A phenylalanine, flanked by small alanines and a tyrosine, sits at the centre of this helical site on a bacteriohemerythrin from Oscillospiraceae. Polar and charged side chains line the edges. The binder is a 120-residue nanobody, numbered sequentially along its chain rather than by an antibody scheme. All structures and binding changes described here are computational predictions, not experimental observations.

Target sequence: MAFSFTKDLETGNVQIDAEHKQLIAAVNALLEACQQGKGRAQLESAINFLADYTKTHFAHEERLQQSCRYPQYEAHKKWHTDFIAQIQQLRDKFLAQGATLLLVGEVNGKTSLLISHIKSADLALAKYLREHEAK

Starting nanobody: QVQLQESGGGLVQAGGSLRLSCAASGSIRYVMTSGWYRQAPGKQRELLASIPYFGNTDYADSVKDRFTISRDNAKNTVYLQINSLKPEDTAVYYCNSEILLGSGDSENYWGQGTQVTVSS

A model of the two together, with the target as the first chain:
């Protein structure tokens, strides 16, 4: 089971789109490691990367939002903070339990939430940035 | 301080092979997307290959069948295997890597380059 960076996820911001692709690739690497029964070090490497890079990516989006005084900044930041906490909890479960069917299900669920966020919030941000560049 | 150091260059006869290394040192959380470039005298620097942390590698058409990029994340090192070398491959080879720092910030760094010279 794999997630794809489809055209409807493209924001048009080169750096943000590249970061979204990297996050999706990280999710797929984690799911593949679980599905193929790879060693614990590979599982931990993938979940640690996902957790660390999510923080970096969200900080970048928040800087863009602040730079343009994006009206939905506080709601967006709240969502980011909550999602990061959920990923940290998921990582803790992986470290304690390894890959289980329940944890694989949680990864799929968190990824669906991330994709929904990209489609709604991040595309809206990209549109807002474009509309406030030219006059 | 983050530094990228290329190595593995040298003089080689046409048809030969070399393995170039780009080792990152410093306060590094991850070596992210990395690329290998080359610059021959009087020419512009060109991208040869790129490798993300996860996902597919990408290659310039001119080297696609002869060069292979790979990585060893435990060593924070990216490699370029360069095979079937021709005199026109003579250049200084550079790596560029996006580095996620221990602080959580990310920046792009260039190495100093390694000379590859292919004799006929």
């Amino acid at each position: 089971m794999a997630f794809s960076f489809t055209k409807d996820l493209e924001t048009g911001n080169v750096q943000i789109d590249a970061e979204h692709k990297q996050l999706i690739a990280a999710v797929n690497a984690l799911l593949e490691a679980c599905q193929q029964g790879k060693g614990r070090a590979q599982l931990e490497s993938a979940i640690n990367f996902l957790a660390d890079y999510t923080k970096t990516h969200f900080a970048h989006e928040e800087r863009l939002q602040q730079s343009c005084r994006y009206p939905q900044y506080e709601a967006h930041k709240k969502w980011h903070t909550d999602f990061i906490a959920q990923i940290q909890q998921l990582r803790d479960k992986f470290l304690a339990q390894g890959a289980t069917l329940l944890l694989v299900g949680e990864v799929n669920g968190k990824t669906s939430l991330l994709i929904s966020h990209i489609k709604s919030a991040d595309l809206a941000l990209a549109k807002y940035l474009r509309e406030h560049e030219a006059k | 301080q983050v530094q990228l150091q290329e190595s593995g260059g040298g003089l080689v006869q046409a048809g030969g092979s070399l393995r170039l290394s780009c080792a990152a040192s410093g306060s590094i959380r991850y070596v992210m997307t990395s690329g290998w470039y080359r610059q021959a005298p009087g020419k512009q620097r060109e991208l040869l290959a790129s490798i993300p942390y996860f996902g597919n590698t990408d290659y310039a058409d001119s080297v696609k069948d002869r060069f292979t990029i790979s990585r060893d994340n435990a060593k924070n090192t990216v490699y370029l295997q360069i095979n079937s070398l021709k005199p026109e491959d003579t250049a200084v080879y550079y790596c560029n890597s996006e580095i996620l720092l221990g602080s959580g910030d990310s920046e792009n760094y260039w190495g100093q380059g390694t000379q590859v010279t292919v004799s006929s």

At the start, the target's central F49 meets four binder residues: Y30 and M32 in CDR1, and Y53 and F54 in CDR2. The binder's R29 forms a salt bridge with target D52, while L100 and G104 in CDR3 reach target T56. Both chains have a Y53, so each mention specifies which. Every swap is made in the binder and compared with the current lead, initially the starting nanobody.

For P52L, predicted binding to the target is steady. The CDR2 proline only grazes target Q22, whereas leucine rests against it. Binder T33 and the backbone of binder Y53 gain hydrogen bonds to Q22, but binder F54 loses target A25, and binder E98 comes near the similarly charged target E19. These gains and losses may cancel, and the swap is not kept.

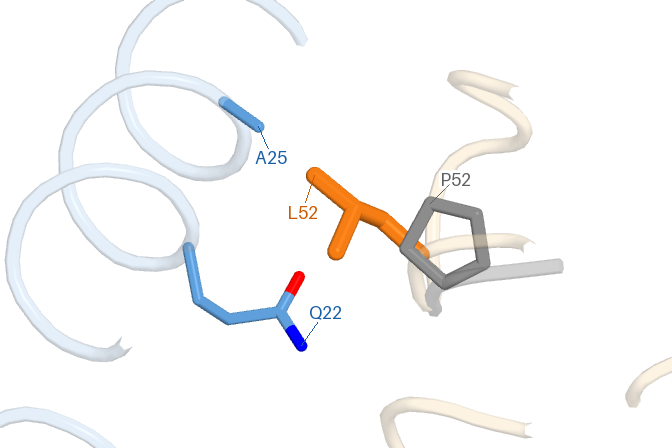
P52L beside target Q22 and A25, with the old side chain in gray, the new one in orange and target residues in blue. Dashes in these pictures mark polar contacts in a single prediction; the text follows the consensus of the predictions, so the two can differ.

The computed verdict on M32E is strongly detrimental. Methionine at this CDR1 position lies against the rings of target F49 and Y53, and with glutamate the complex cannot be placed reliably. The likely cause is the cost of stripping water from a charged group to set it against an aromatic surface. M32 stays.

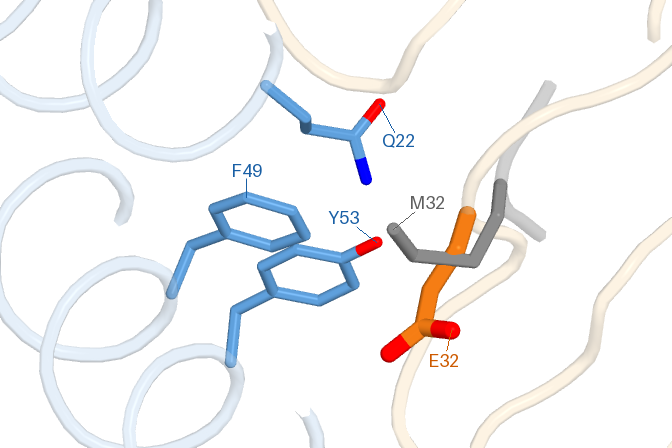
M32E with target Q22, F49 and Y53.

Adding Y30R to the binder should make binding weaker. The tyrosine does several jobs: it contacts target F49 and D52, and hydrogen-bonds both to D52 and to the backbone of target N48 and F49. Arginine might seem a natural partner for an aspartate, but this design has no dependable binding geometry. A flexible, charged chain probably cannot replace the ring and hydroxyl together, and Y30 is retained.

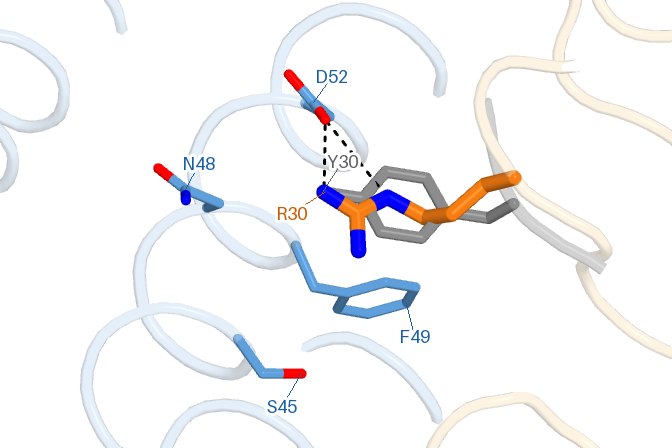
Y30R with target S45, N48, F49 and D52.

Modelled binding after Y53T is much weaker. The binder's Y53 leans on target F49 from CDR2, and with threonine the model finds no convincing arrangement of the two proteins. A short, partly polar side chain presumably offers the phenylalanine too little nonpolar surface. The swap is dropped.

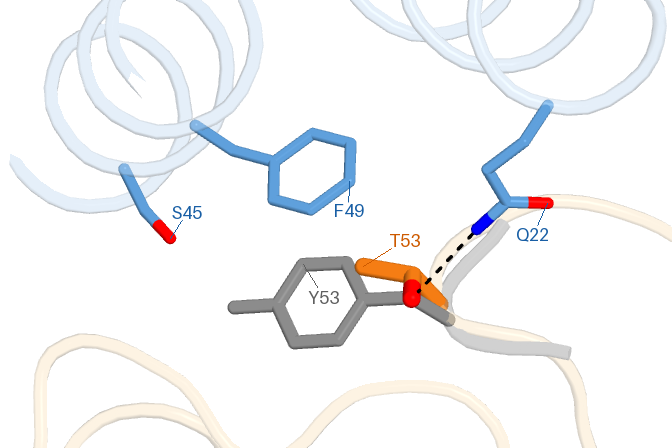
Binder Y53T with target Q22, S45 and F49.

The thing to know about Y53Q is that it is predicted to weaken the interaction greatly. Glutamine reaches farther than threonine, yet it too leaves the placement uncertain where tyrosine had a defined contact with target F49. Length alone therefore seems insufficient, and the polar amide may be a poor neighbour for the ring. The starting nanobody is still the current lead.

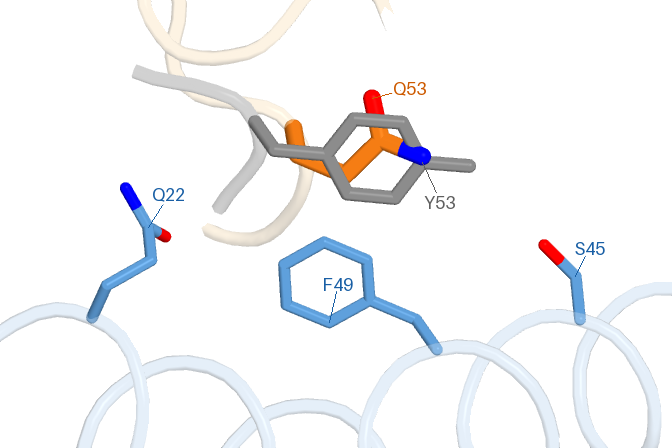
Binder Y53Q with target Q22, S45 and F49.

Versus the current lead, the M32P/G104S design is predicted to be the stronger binder. Proline keeps methionine's contacts with target F49 and Y53 and adds a backbone hydrogen bond to target Q22. Binder T33 and the backbone of binder Y53 also bond to Q22, although binder E98 again approaches target E19. In CDR3, serine preserves glycine's backbone bond to target T56 and adds contact with target K55.

Both swaps restrict backbone freedom, which could help hold the loops in a binding shape, but neither is tested alone, so the credit cannot be divided. This design becomes the current lead.

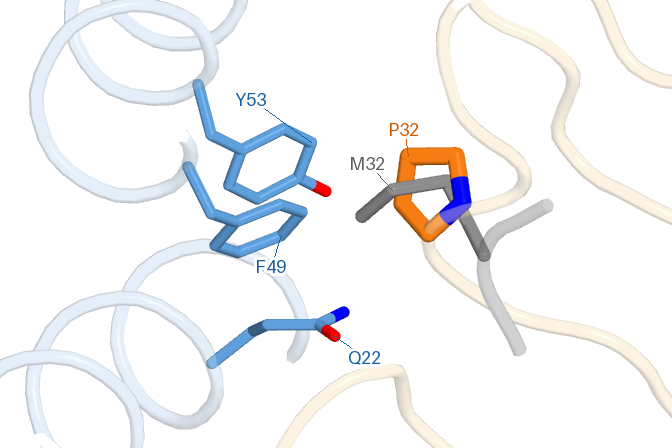
The M32P swap with target Q22, F49 and Y53.

For N56E, predicted binding to the target is higher. Neither asparagine nor glutamate makes a lasting contact with the target from this CDR2 position. Elsewhere, binder Y30 picks up a hydrogen bond to the backbone of target F49, and binder S106 loses one to target H60. The contacts do not explain the improvement. E56 is carried forward.

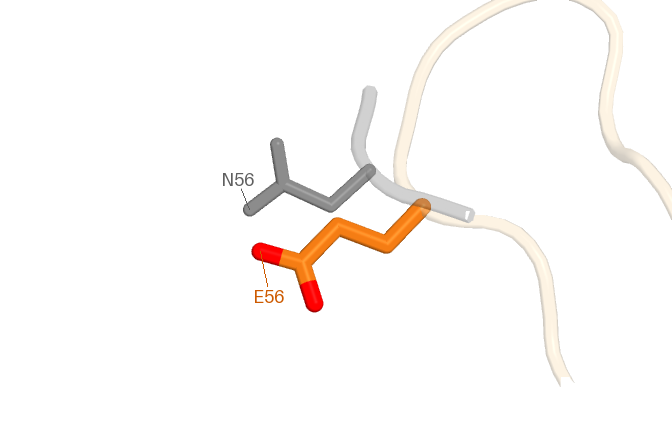
N56E, with no target residue near enough to be drawn.

The computed verdict on S104D is that it is inconsequential. In the current lead, the serine only brushes target K55 and T56. Aspartate settles against K55, forms a salt bridge with it and makes a backbone hydrogen bond to T56, while binder S106 regains its bond to target H60. Ion pairs at the edge of an interface compete with water, which may be why these additions bring no net benefit. S104 stays.

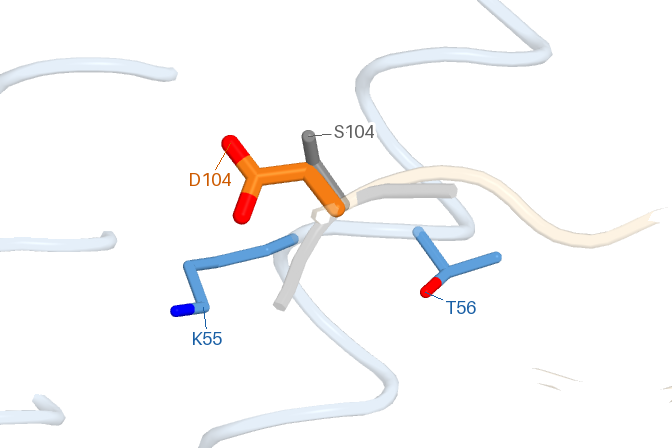
S104D with target K55 and T56.

Adding L100M to the binder should make binding tighter. Leucine at this CDR3 position now only skims target D52 and T56, whereas methionine lies against target D52 and Y53. Its longer, unbranched chain plausibly fits along the aromatic patch more easily. Hydrogen bonds also form from binder E98 to target Y53, from Y30 to target D52 and from the P32 backbone to target Q22, while Y30 gives up its bond to the target F49 backbone. M100 joins the current lead.

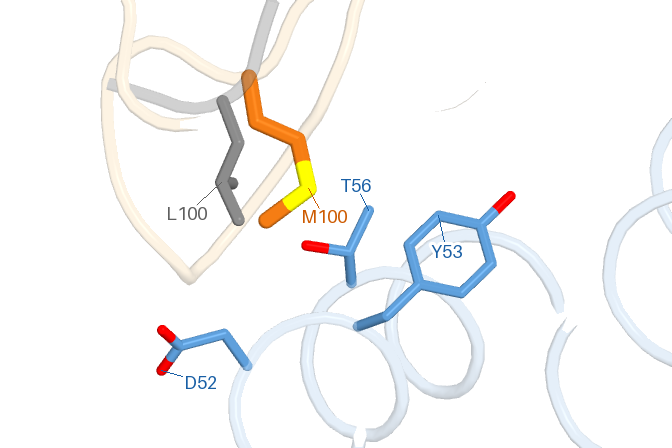
L100M with target D52, Y53 and T56.

Modelled binding after Y53I is stronger. Like the binder tyrosine it replaces, isoleucine touches target F49 and makes a backbone hydrogen bond to target Q22, so the contacts alone do not account for the gain. Taken with the threonine and glutamine designs, the result suggests that this position needs a substantial hydrophobic surface, though not necessarily a ring. Those two swaps were made in the starting nanobody, so the comparison is imperfect. I53 is kept.

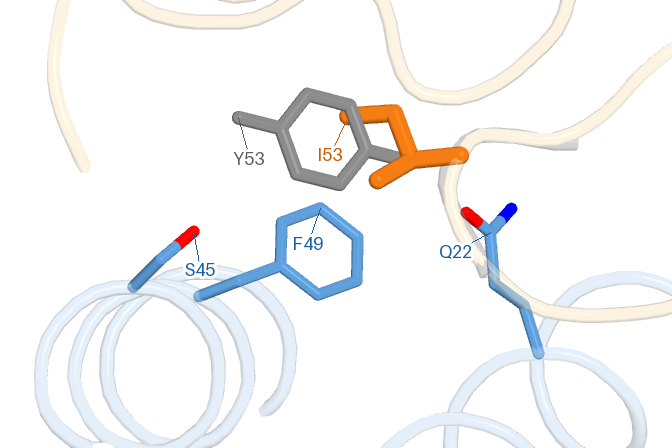
Binder Y53I with target Q22, S45 and F49.

The thing to know about F54L is that it is expected to weaken the interaction sharply. The CDR2 phenylalanine spans target A25, A26, A29, A46 and F49, and its backbone bonds to target Q22. Leucine holds on to A26, A29 and F49 but loses A25, A46 and the backbone bond. Other hydrogen bonds go too: binder P32 to target Q22, binder S103 to target K55 and binder D105 to target H60. The small alanines appear to leave a hollow that a broad ring fills and leucine cannot. F54 remains.

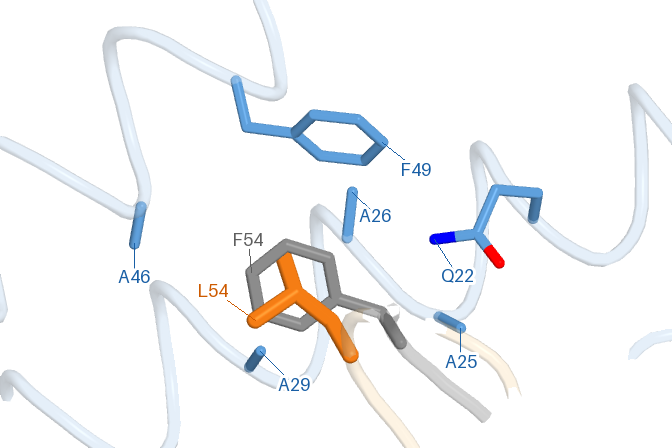
F54L with target Q22, A25, A26, A29, A46 and F49.

Versus the current lead, a design that revisits P52L is predicted to be an equally good binder. Leucine again turns a glancing contact with target Q22 into a fuller one. Binder F54 again loses target A25, and this time its backbone bond to Q22 as well. In both settings, extra bulk here seems to come at the expense of the nearby phenylalanine's fit. P52 stays.

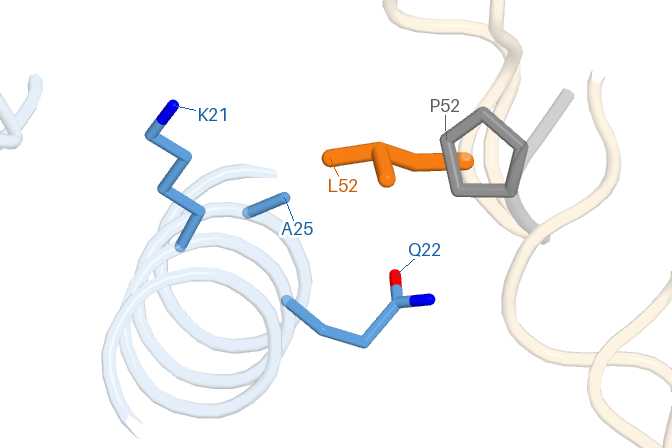
P52L with target K21, Q22 and A25.

For Y30R/S104T, predicted binding to the target is far lower. Arginine still contacts target F49 and D52 and forms a salt bridge with D52, but tyrosine's hydrogen bond to the target N48 backbone is gone. Threonine, like serine, makes only marginal contacts, here with target T56, A59 and R63. Beside it, binder S103 loses its contact with target D52 and its bond to K55, and binder D105 loses its backbone bond to T56. The earlier result for Y30R alone makes arginine a likely contributor, but threonine's share is unknown. Neither swap is kept.

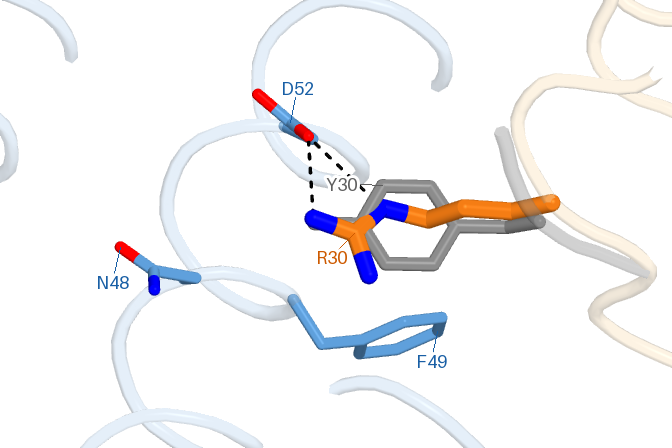
The Y30R swap with target N48, F49 and D52.

The computed verdict on P52R/E98K is strongly detrimental. In the current lead, P52 sits at the fringe of target Q22, and E98 in CDR3 both contacts and hydrogen-bonds to target Y53, despite lying near the negative charge of target E19. Lysine could in principle relieve that repulsion, but the double swap yields no trustworthy model of the complex. Losing the glutamate's bond, crowding CDR2 with arginine, or both could be responsible. The current lead is unchanged.

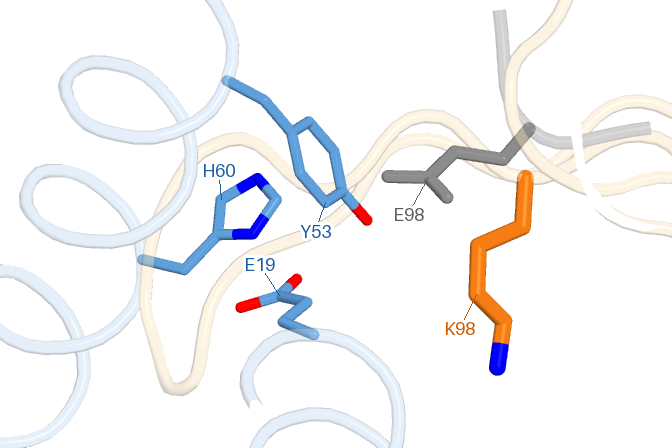
E98K laid onto the earlier design's pose, with target E19, Y53 and H60.

Adding P32F to the binder should make binding much weaker. Proline fits against target F49 and Y53 while its backbone bonds to target Q22, and with phenylalanine no well-defined complex emerges. Since methionine is accommodated here and glutamate is not, the position seems to need a nonpolar residue but to lack room for a rigid aromatic ring. P32 is retained.

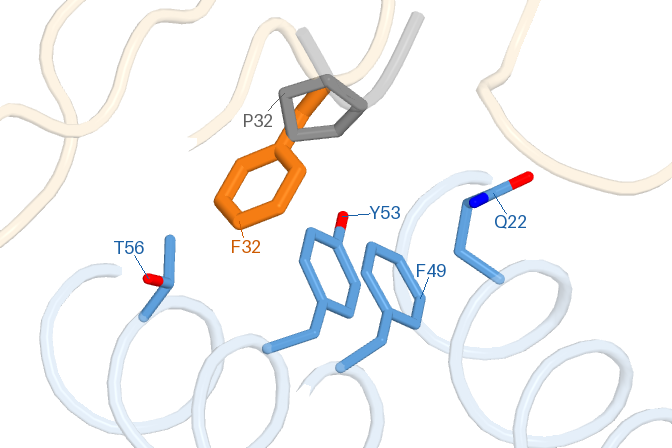
P32F with target Q22, F49, Y53 and T56.

The best design overall is M32P/Y53I/N56E/L100M/G104S. It is predicted to bind far better than the starting nanobody, and its interface is modelled with confidence.

Final nanobody: QVQLQESGGGLVQAGGSLRLSCAASGSIRYVPTSGWYRQAPGKQRELLASIPIFGETDYADSVKDRFTISRDNAKNTVYLQINSLKPEDTAVYYCNSEIMLGSSDSENYWGQGTQVTVSS

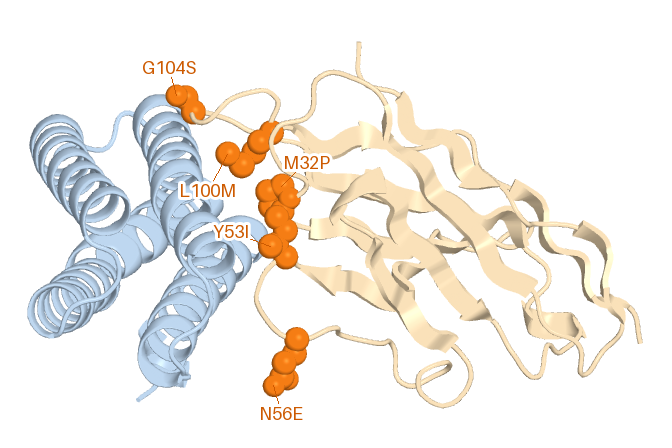
The whole final complex, with the target in pale blue, the binder in pale orange and the side chains that differ from the start as orange spheres.

For this target, the predictions favor a well-fitted hydrophobic cover over its F49 and Y53. On the binder, that means phenylalanine at 54 to fill the alanine-lined hollow, a sizeable nonpolar residue such as isoleucine at 53, a nonpolar, nonaromatic residue such as proline at 32, and methionine at 100. Tyrosine at 30 links this core to target N48 and D52.

Around the core, the favored design anchors target Q22 through binder T33 and the backbone at 32, 53 and 54. Binder R29 pairs with target D52, and E98 bonds to target Y53. In CDR3, S103, D105 and S106 cover target K55, T56, H60 and R63. These polar contacts are worth preserving, though their individual value is untested. Glutamate at binder position 56 is also favored, for no evident structural reason.

The predictions argue against charge or a bulky ring at 32, threonine or glutamine at 53, shrinking 54 to leucine, arginine at 30, and the P52R/E98K pair. Leucine at 52 and an added salt bridge from 104 to target K55 are tolerated but bring no expected gain, so the fit around the target's aromatic pair deserves attention first.